# Nanobody variants against the YcgL domain-containing protein D6717_12510

The target is the YcgL domain-containing protein D6717_12510 from Gammaproteobacteria.

Target sequence: MQCYVYRSSRKADTYVYLPRKDDFSDIPEELMRILGRLEFALEFELTPERRLAQEDPQQVLRSLEERGFHLQMPPQNEAPL

Starting nanobody, numbered sequentially like the target: QVQLVESGGGLVQAGDSLRLSCAASGRTSSTKYAGWFRQALGKEREFVAVINLSGGSTYYTDSVKGRFTISRDNAKNTVYLQMNSLKPEDTAVYYCARSVYNLGNLAGLESLYNYWGQGTQVTVSS

Folding the sequences together gives this model.
């Protein structure tokens, strides 16, 4: 499936994956506030075999199918809320 | 894909302790964070406690710090909530939840949790 990746303007190294370009309607409003403006970064074809640097492609596919988005946070250790 | 079942709820007196359990089955290796949320009658569901399943770091809402302890047994795919010094204000349905995301400081946002148990009632009488 085609996958569209957006960078958060407010949270460093944080990305959102979408199944439809510029369709933010499935993202929870509270999360949108935290992430701020989402800036389009790239699109690609996502398959179960697609290699991703930091994410499991099968989990990304499941998240897109089940929720309509996938969230990628930095790999480590943000301070507590 | 992941099923969660809570147990250990019940009716207790103020000052008592309870231990809640959350057994997970299915594709549990995909989950990175586990947490407890609670919903009192007439209120919105609120964050209680969270644990990073790989590193074991924990975080609690202020009202339960020092009284509640979240822990895990990865061999049993089970997460616990030890609740000490219970108060009437702790009365709620308690839900366990798991997230596939590396939540960091977003661990209190219930909308980021993918899998939820059915809940277990905890009632604390005065």
């Amino acid at each position: 499936m085609q996958c569209y990746v957006y960078r958060s303007s407010r949270k460093a190294d944080t990305y959102v994956y979408l199944p439809r370009k510029d369709d933010f309607s499935d993202i929870p409003e509270e999360l949108m506030r935290i992430l701020g403006r989402l800036e389009f970064a790239l699109e690609f074809e996502l398959t179960p075999e697609r290699r991703l640097a930091q994410e499991d492609p099968q989990q990304v596919l499941r998240s897109l199918e089940e929720r309509g988005f996938h969230l990628q946070m930095p790999p480590q250790n943000e301070a507590p809320l | 894909q992941v099923q969660l079942v809570e147990s250990g709820g019940g009716l207790v007196q103020a000052g008592d302790s309870l231990r809640l359990s959350c057994a997970a089955s299915g594709r549990t290796s995909s989950t990175k964070y586990a947490g407890w949320f609670r919903q009192a009658l007439g209120k919105e569901r609120e964050f209680v406690a969270v644990i990073n399943l790989s590193g074991g770091s924990t975080y609690y809402t202020d009202s339960v710090k020092g009284r509640f302890t979240i822990s895990r047994d990865n061999a049993k795919n089970t997460v616990y909530l030890q609740m000490n010094s219970l108060k009437p204000e702790d009365t709620a349905v308690y839900y366990c939840a798991r997230s596939v995301y590396n939540l960091g400081n977003l661990a209190g946002l219930e909308s980021l949790y993918n899998y939820w148990g059915q809940g277990t009632q905890v009632t604390v009488s005065s």

All structures and binding outcomes here are predictions from modelled interfaces, not measurements.

## 1. Y101W/L106R

Q: Does Y101W/L106R give the binder better predicted affinity than the template (the best design so far) has?

A: No, predicted affinity is poorer. In the template, CDR3 residue Y101 rests against target H70 and L71, and L106 against target I34 and M73. The variant has no reliable pose. A charged arginine plausibly suits that hydrophobic patch badly, but the two substitutions cannot be separated here.

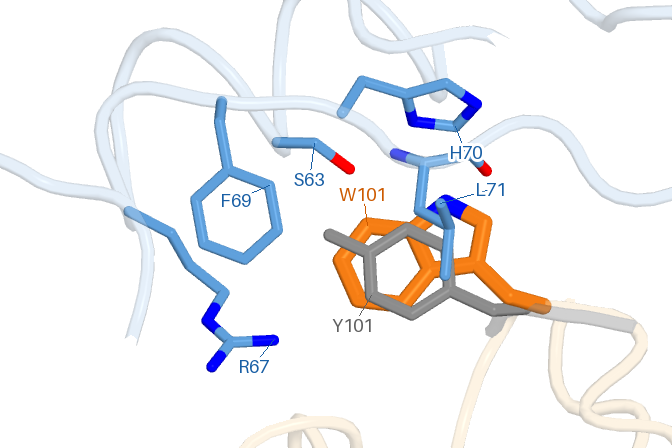
Y101W overlaid on the template's pose near target H70 and L71, with the old side chain gray, the new one orange and target residues blue. Throughout, dashed lines are the polar contacts of just the one model drawn; a bond that most other predictions lack is treated as absent in the text.

## 2. V100F/Y101W

Q: Is a colleague right to expect V100F/Y101W to bind more poorly than the template?

A: No, it is predicted to bind far more strongly. V100 reaches only target Q59, whereas F100 also covers S63, E66 and R67 along the same helix. W101 keeps target H70 and L71, adds R67 and F69, and hydrogen-bonds to S63 and H70. The larger rings probably bury more surface.

Elsewhere, binder S57 and Y115 gain hydrogen bonds to target E78 and E66 respectively, while binder Y59 leaves target L81. This variant becomes the template, and its W101 makes L106R the likelier problem in variant 1.

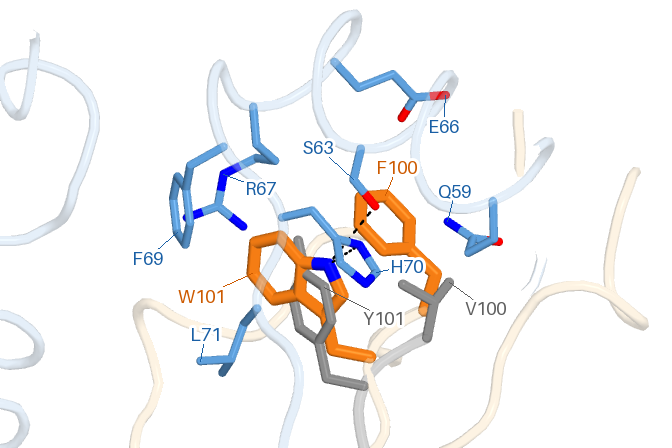
V100F and Y101W beside target Q59, S63, E66, R67, F69, H70 and L71.

## 3. G104S/S111I

Q: Does G104S/S111I hold the target more tightly in the model?

A: Seemingly not; its predicted grip loosens. In CDR3, S104 touches target M73 and hydrogen-bonds to Q76, where glycine had no steady partner. I111 keeps serine's contact with target P28 and backbone hydrogen bond to R67. It also presses on target E30, which binder L109 no longer touches. Crowding may outweigh the added contacts.

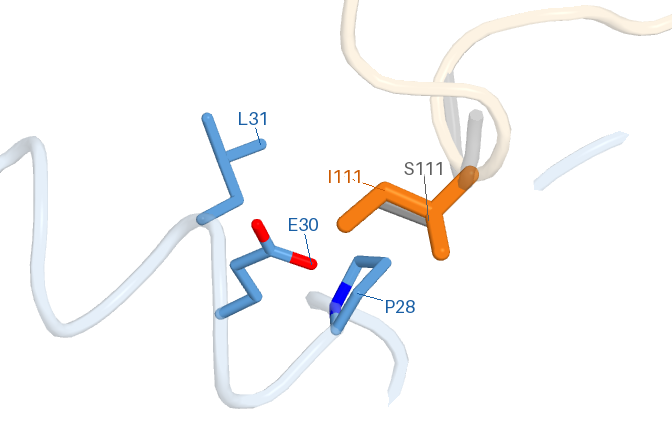
S111I beside target P28, E30 and L31.

## 4. V50Y/Y59S

Q: Does V50Y/Y59S retain less predicted affinity than the template?

A: No, it is predicted to have more. Neither CDR2 position steadily touches the target before or after, so the contacts do not explain the gain. Both substitutions enter the template.

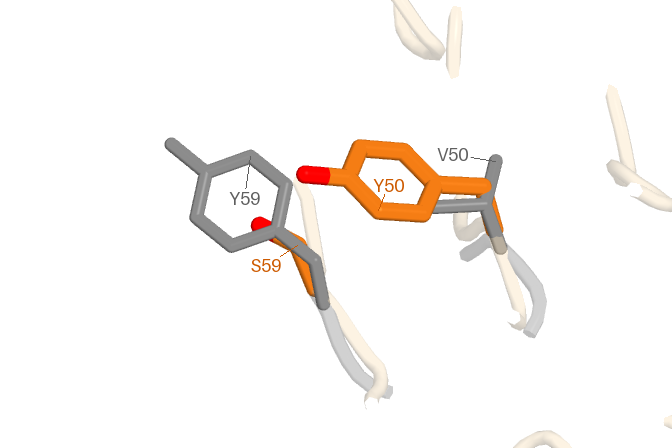
V50Y and Y59S, with no target residue near enough to draw.

## 5. F100V/W101Y/N102L/S111G

Q: If F100V/W101Y/N102L/S111G were made, would predicted binding suffer?

A: Yes, severely, and no dependable pose emerges. The variant undoes the aromatic pair covering target S63, R67 and their neighbors. It also replaces binder N102, which grazes target M73, and removes the S111 hydroxyl that hydrogen-bonds to target E30 in this template. Losing the pair is a likely contributor.

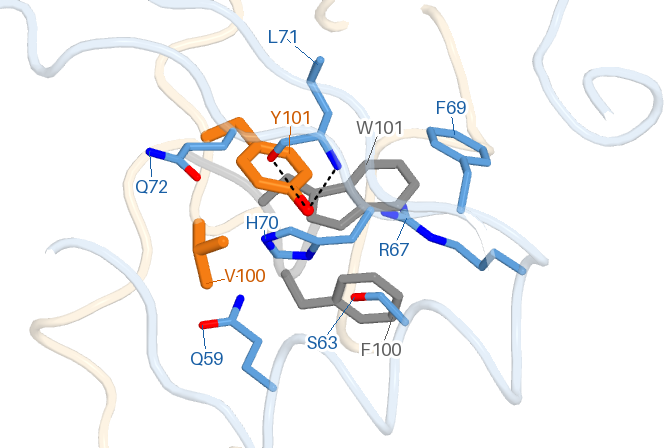
F100V and W101Y near target Q59, S63, R67, H70 and L71.

## 6. A107V/E110L

Q: Does A107V/E110L improve on the template's computed affinity?

A: No, computed affinity is poorer. CDR3 position 107 has no steady partner with either residue, and position 110 only brushes target E30 in both designs. Binder F100 even adds contact with target R62, so the contacts leave the decline unexplained.

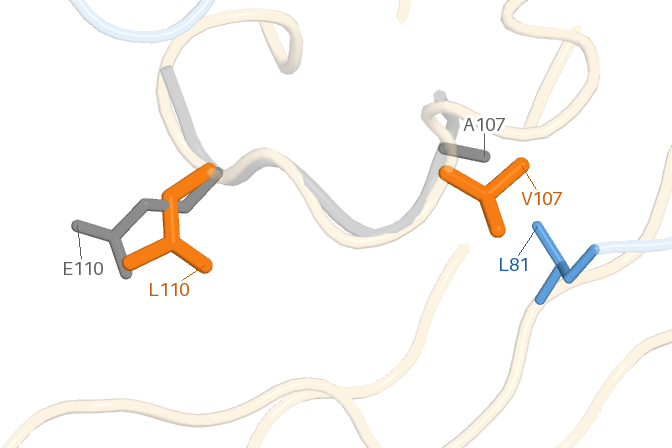
A107V and E110L, shown with target L81.

## 7. Y33N/A107V

Q: A colleague expects Y33N/A107V to bind more poorly than the template. Does the prediction agree?

A: Yes, and by a wide margin. Neither CDR1 position 33 nor CDR3 position 107 holds a target contact before or after, and binder N102 gains a hydrogen bond to the backbone of target P74. These contacts give no reason for the drop.

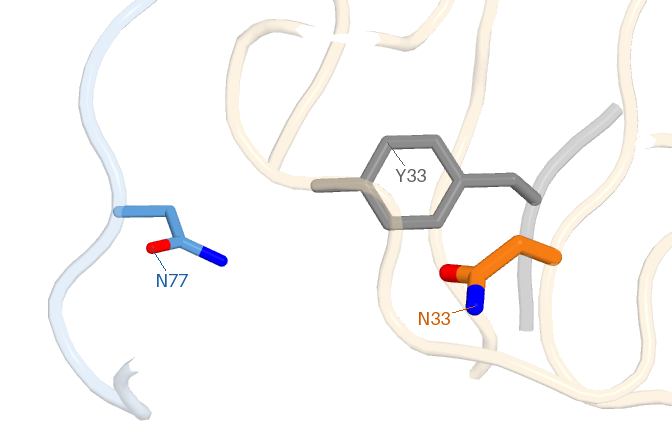
Y33N near target N77.

## 8. G55S/G104N/N105Y/L106G

Q: Is G55S/G104N/N105Y/L106G expected to grip the target more tightly?

A: Seemingly not; its modelled grip loosens greatly, and its placement is uncertain. In the template, N105 hydrogen-bonds to target K11, and L106 nestles against target K11, I34 and M73. Glycine cannot fill the leucine's space. Binder G55 only skims target A79 and G104 has no steady partner, though replacing glycines could also strain the loops.

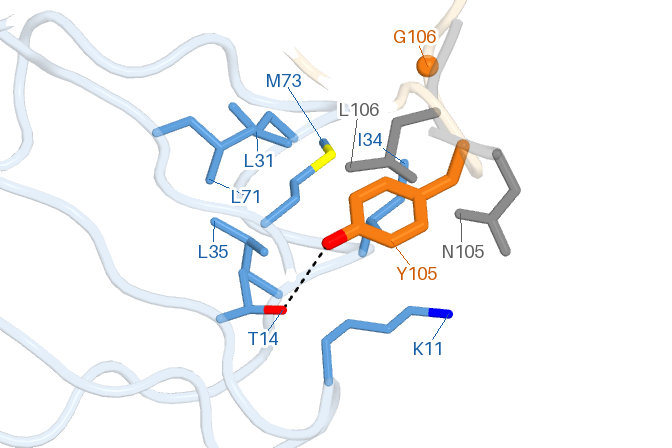
N105Y and L106G near target K11, I34, L35 and M73.

## 9. L103W/L106Y/N114Q/Y115K

Q: Does L103W/L106Y/N114Q/Y115K keep less computed affinity than the template?

A: Yes, far less is predicted, with no trustworthy pose. Binder L103 lightly touches target L71 and M73, while L106 sits against target I34 and M73, so two larger rings may overfill this region. The variant also alters N114, at the edge of target R67, and removes the tyrosine at 115 that hydrogen-bonds to target E66.

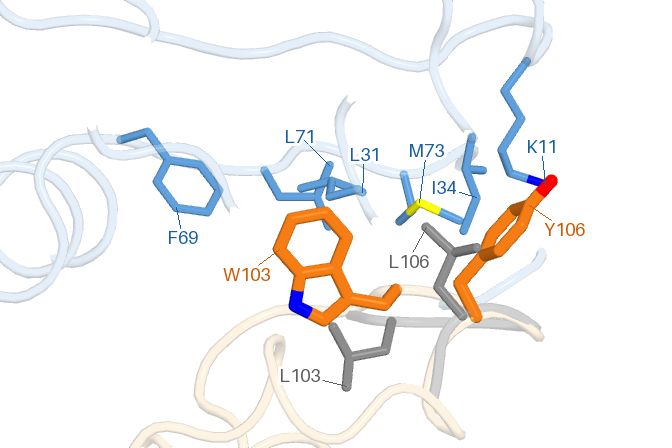
L103W and L106Y overlaid on the template's pose near target K11, I34, L71 and M73.

## 10. Y33Q/F100L/S111E/Y113F

Q: Would Y33Q/F100L/S111E/Y113F harm predicted binding?

A: Yes, badly, and the binder adopts a different pose. L100 keeps none of phenylalanine's helix contacts, F113 loses tyrosine's faint touch on target R67, and position 33 remains unengaged. E111 forms a salt bridge with target R50, away from serine's partners P28, E30 and R67. Repulsion from target E30 could disfavor the original pose.

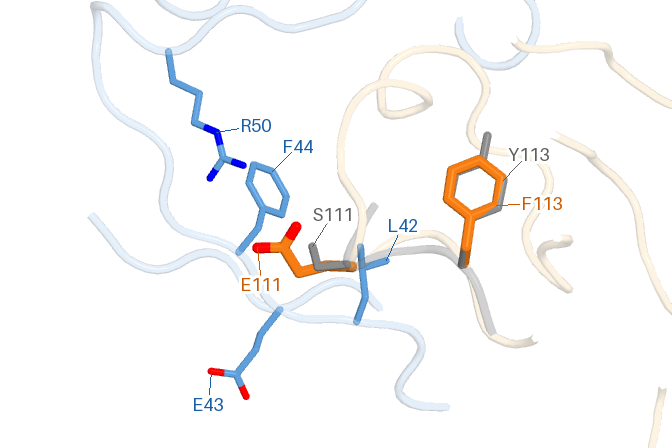
S111E and Y113F near target L42, E43, F44 and R50, with the template overlaid on the new pose.

## 11. G55N/W101Y

Q: Does G55N/W101Y give better modelled affinity than the template has?

A: No, modelled affinity is far poorer, and the pose is unresolved. CDR2 residue G55 has only a glancing contact with target A79, whereas W101 spans target S63, R67, F69, H70 and L71. Tyrosine covered less of this surface in the starting design, making W101Y the likelier cause.

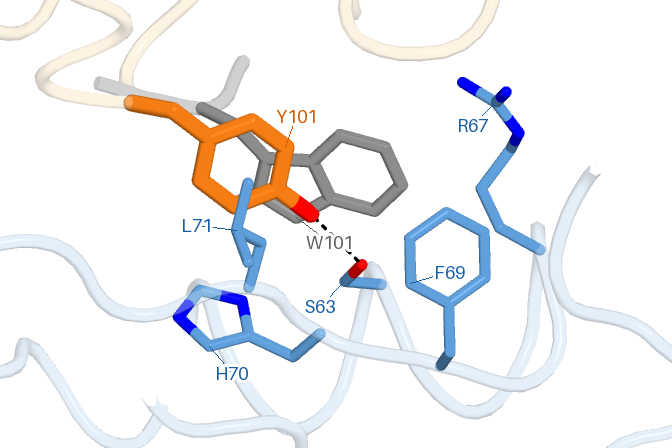
W101Y beside target S63, R67, F69, H70 and L71.

## 12. Y33N/E110L

Q: Is it true, as a colleague suspects, that Y33N/E110L is predicted to bind more poorly?

A: Yes, much more poorly. Position 33 still lacks a steady partner, and position 110 still just grazes target E30. Binder S30 gains a backbone hydrogen bond to target Q59 and contact with R62. As in variant 7, the contacts do not account for the loss.

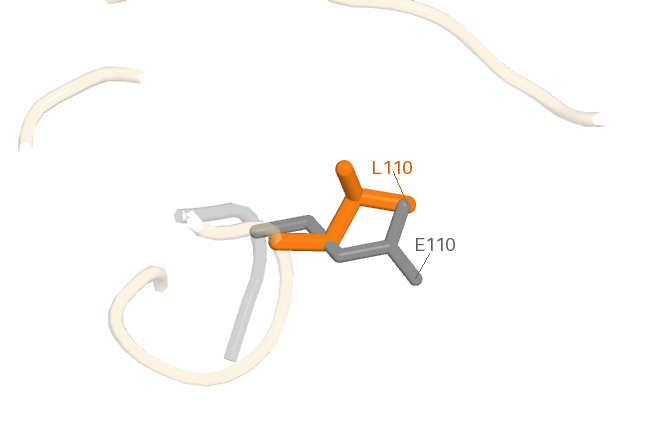
E110L, with no target residue within drawing range.

## 13. N102F/L103N/N105R/N114V

Q: Does the model give N102F/L103N/N105R/N114V a tighter hold?

A: Seemingly not; its predicted hold is far weaker, with no settled pose. Binder N102 and L103 sit loosely by target M73, and N114 by target R67. The clearest contact at stake is N105's hydrogen bond to target K11. Arginine could repel that lysine, although any of the four substitutions may contribute.

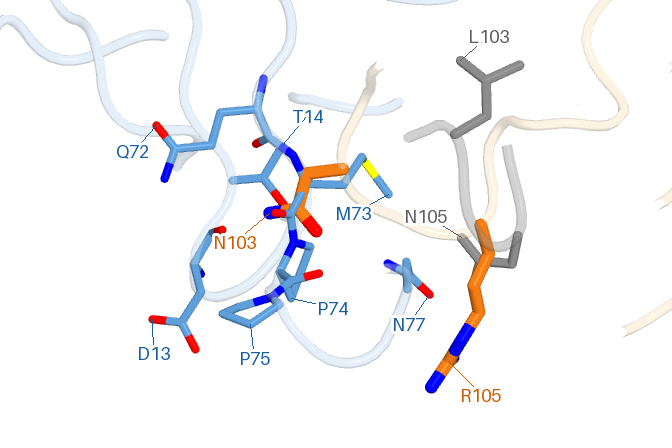
L103N and N105R overlaid on the template's pose near target D13, T14, M73 and P74.

## 14. Y33L/F100K

Q: Is Y33L/F100K predicted to retain less affinity than the template?

A: Yes, much less, and it cannot be placed reliably. Binder Y33 has no steady contact to lose, but F100 lies across target Q59, S63, E66 and R67. Lysine lacks the ring's broad face and would bring positive charge near target R62 and R67, which may outweigh any attraction to E66.

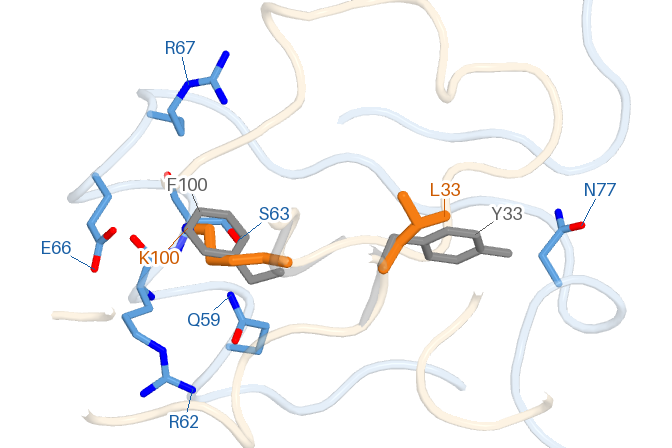
Y33L and F100K overlaid on the template's pose near target R62, E66, R67 and N77.

## 15. R27D/Y115I

Q: With R27D/Y115I, would computed binding suffer?

A: Yes, heavily. CDR1 residue R27 leans on target R62 despite their like charges. Aspartate might seem a natural partner, but D27 makes no steady contact, and binder S30 hydrogen-bonds to that arginine instead. I115 loses tyrosine's hydrogen bond to target E66, while binder F100 slips off target E66 and R67. The binder probably sits less well on this helix.

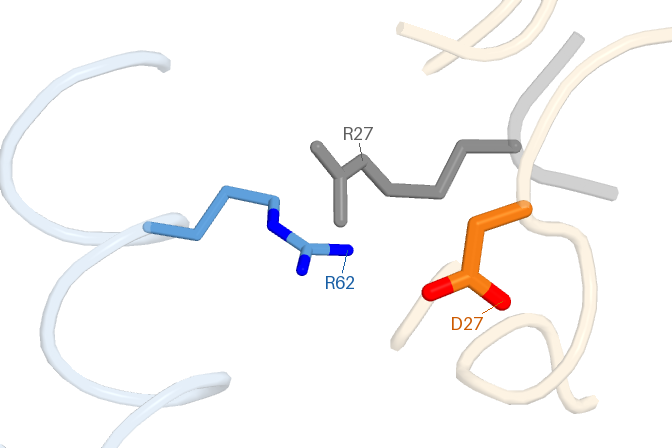
R27D near target R62.

## 16. R27D/F100T

Q: Does R27D/F100T raise predicted affinity above the template's?

A: No, predicted affinity is far poorer. D27 hardly reaches target R62, and the small T100 only brushes target Q59 and S63. New hydrogen bonds link binder Y33 to target E78, and the backbones of binder N102 and N105 to target N77. They apparently cannot replace the lost helix packing.

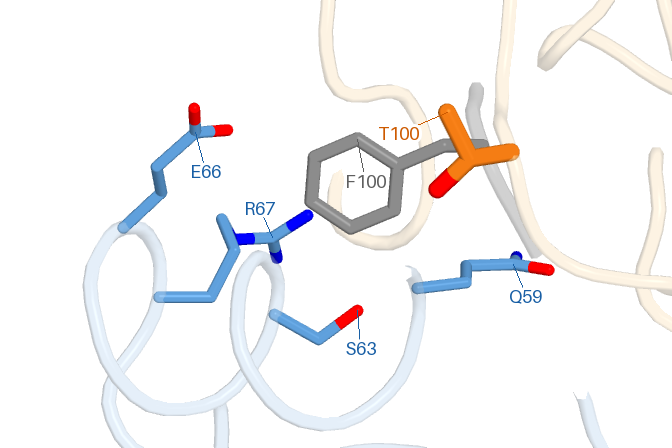
F100T beside target Q59, S63, E66 and R67.

## 17. W101Y/S111A

Q: A colleague thinks W101Y/S111A binds more poorly than the template. Does the model concur?

A: Yes, predicted binding is far weaker, without a credible pose. Tyrosine replaces the larger ring that hydrogen-bonds to target S63 and H70, and alanine lacks serine's hydroxyl for target E30. Either loss could matter, though this repeats the pattern of W101Y in variants 5 and 11.

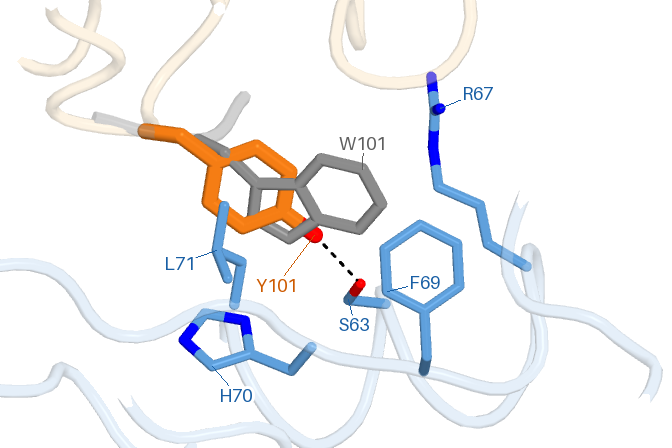
W101Y with target S63, R67, F69, H70 and L71.

## 18. R27Y/Y33N/Y50V/A107V

Q: Is R27Y/Y33N/Y50V/A107V predicted to hold on more tightly?

A: Seemingly yes, its modelled grip tightens. Y27 keeps the packing on target R62 without arginine's like charge. The pose shifts, and three previously unengaged positions meet the target's C-terminal loop: N33 hydrogen-bonds to N77, V50 rests on N77, and V107 touches N77 and P80.

Binder K32 gains a salt bridge to target E55, S30 a backbone hydrogen bond to target Q59, and framework F47 a contact with target P80. F100 loses its packing on target Q59.

Y33N/A107V fared badly in variant 7, so its effect appears to depend on R27Y, Y50V or both. Restoring the smaller valine at 50 may make room for the target loop. All four substitutions enter the template.

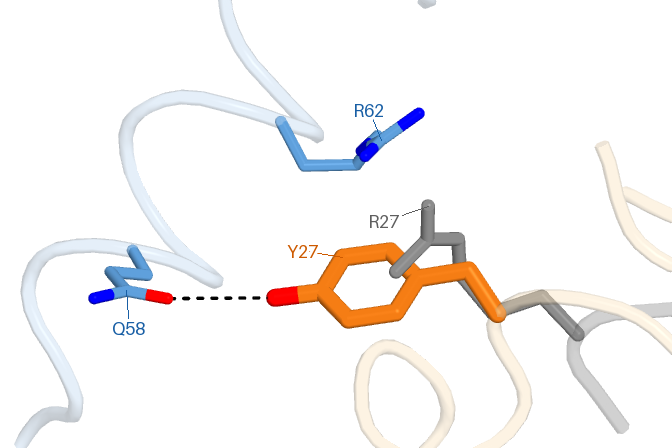
R27Y beside target Q58 and R62.

## 19. K32N/S111K

Q: Does K32N/S111K retain less modelled affinity than the template?

A: Yes, far less is predicted, and no convincing pose remains. Asparagine cannot reproduce K32's salt bridge to target E55. Lysine at 111 might pair with target E30, but it may fit poorly where serine tucks against target P28 and R67.

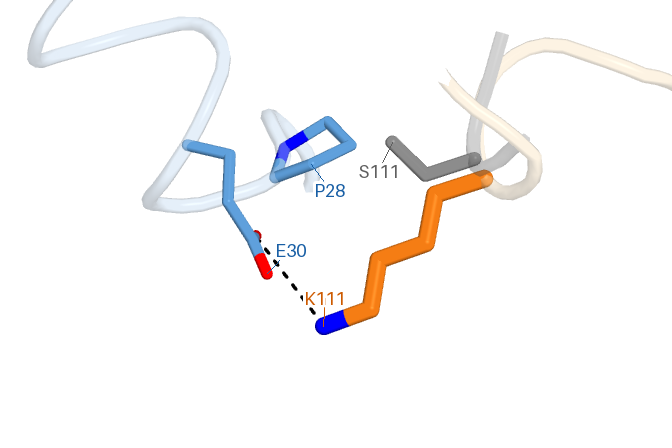
S111K beside target P28 and E30.

## What this target wants from a binder

Variant 18 is the best design overall, with a confidently modelled interface and far better predicted binding than the start. It carries R27Y/Y33N/Y59S/V100F/Y101W/A107V.

Final sequence: QVQLVESGGGLVQAGDSLRLSCAASGYTSSTKNAGWFRQALGKEREFVAVINLSGGSTSYTDSVKGRFTISRDNAKNTVYLQMNSLKPEDTAVYYCARSFWNLGNLVGLESLYNYWGQGTQVTVSS

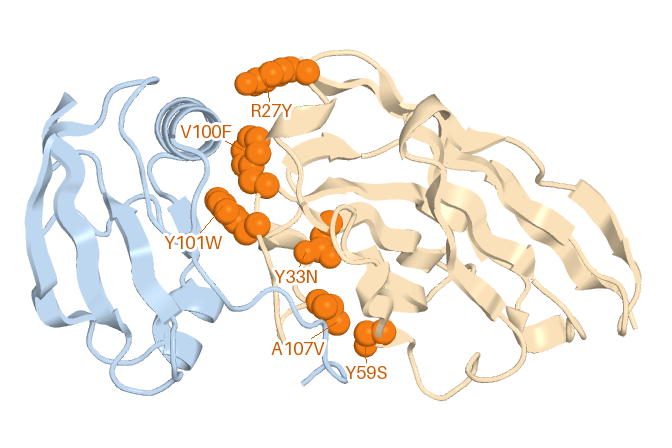
The final complex, with the target pale blue, the binder pale orange and side chains that differ from the start as orange spheres.

The predictions favor large aromatics at the center of CDR3: F100 along the target helix from R62 to R67, and W101 reaching target F69, H70 and L71. Beside them, they favor leucines at binder 106, 109 and 112 against the target's hydrophobic L31, I34 and M73. Small, polar S111 fits by target P28 and E30.

Around this core, the best model pairs binder K32 with target E55, N105 with target K11, Y115 with target E66, and neutral Y27 with target R62. Compact binder residues N33, V50, S57, S59 and V107 receive the target loop from Q76 to P80, although N33 and V107 appear useful only in combination with other substitutions.

The predictions disfavor giving up either central aromatic, replacing L106 or S111, and placing aspartate at 27. Every variant combines substitutions, so these single-position preferences remain inferences.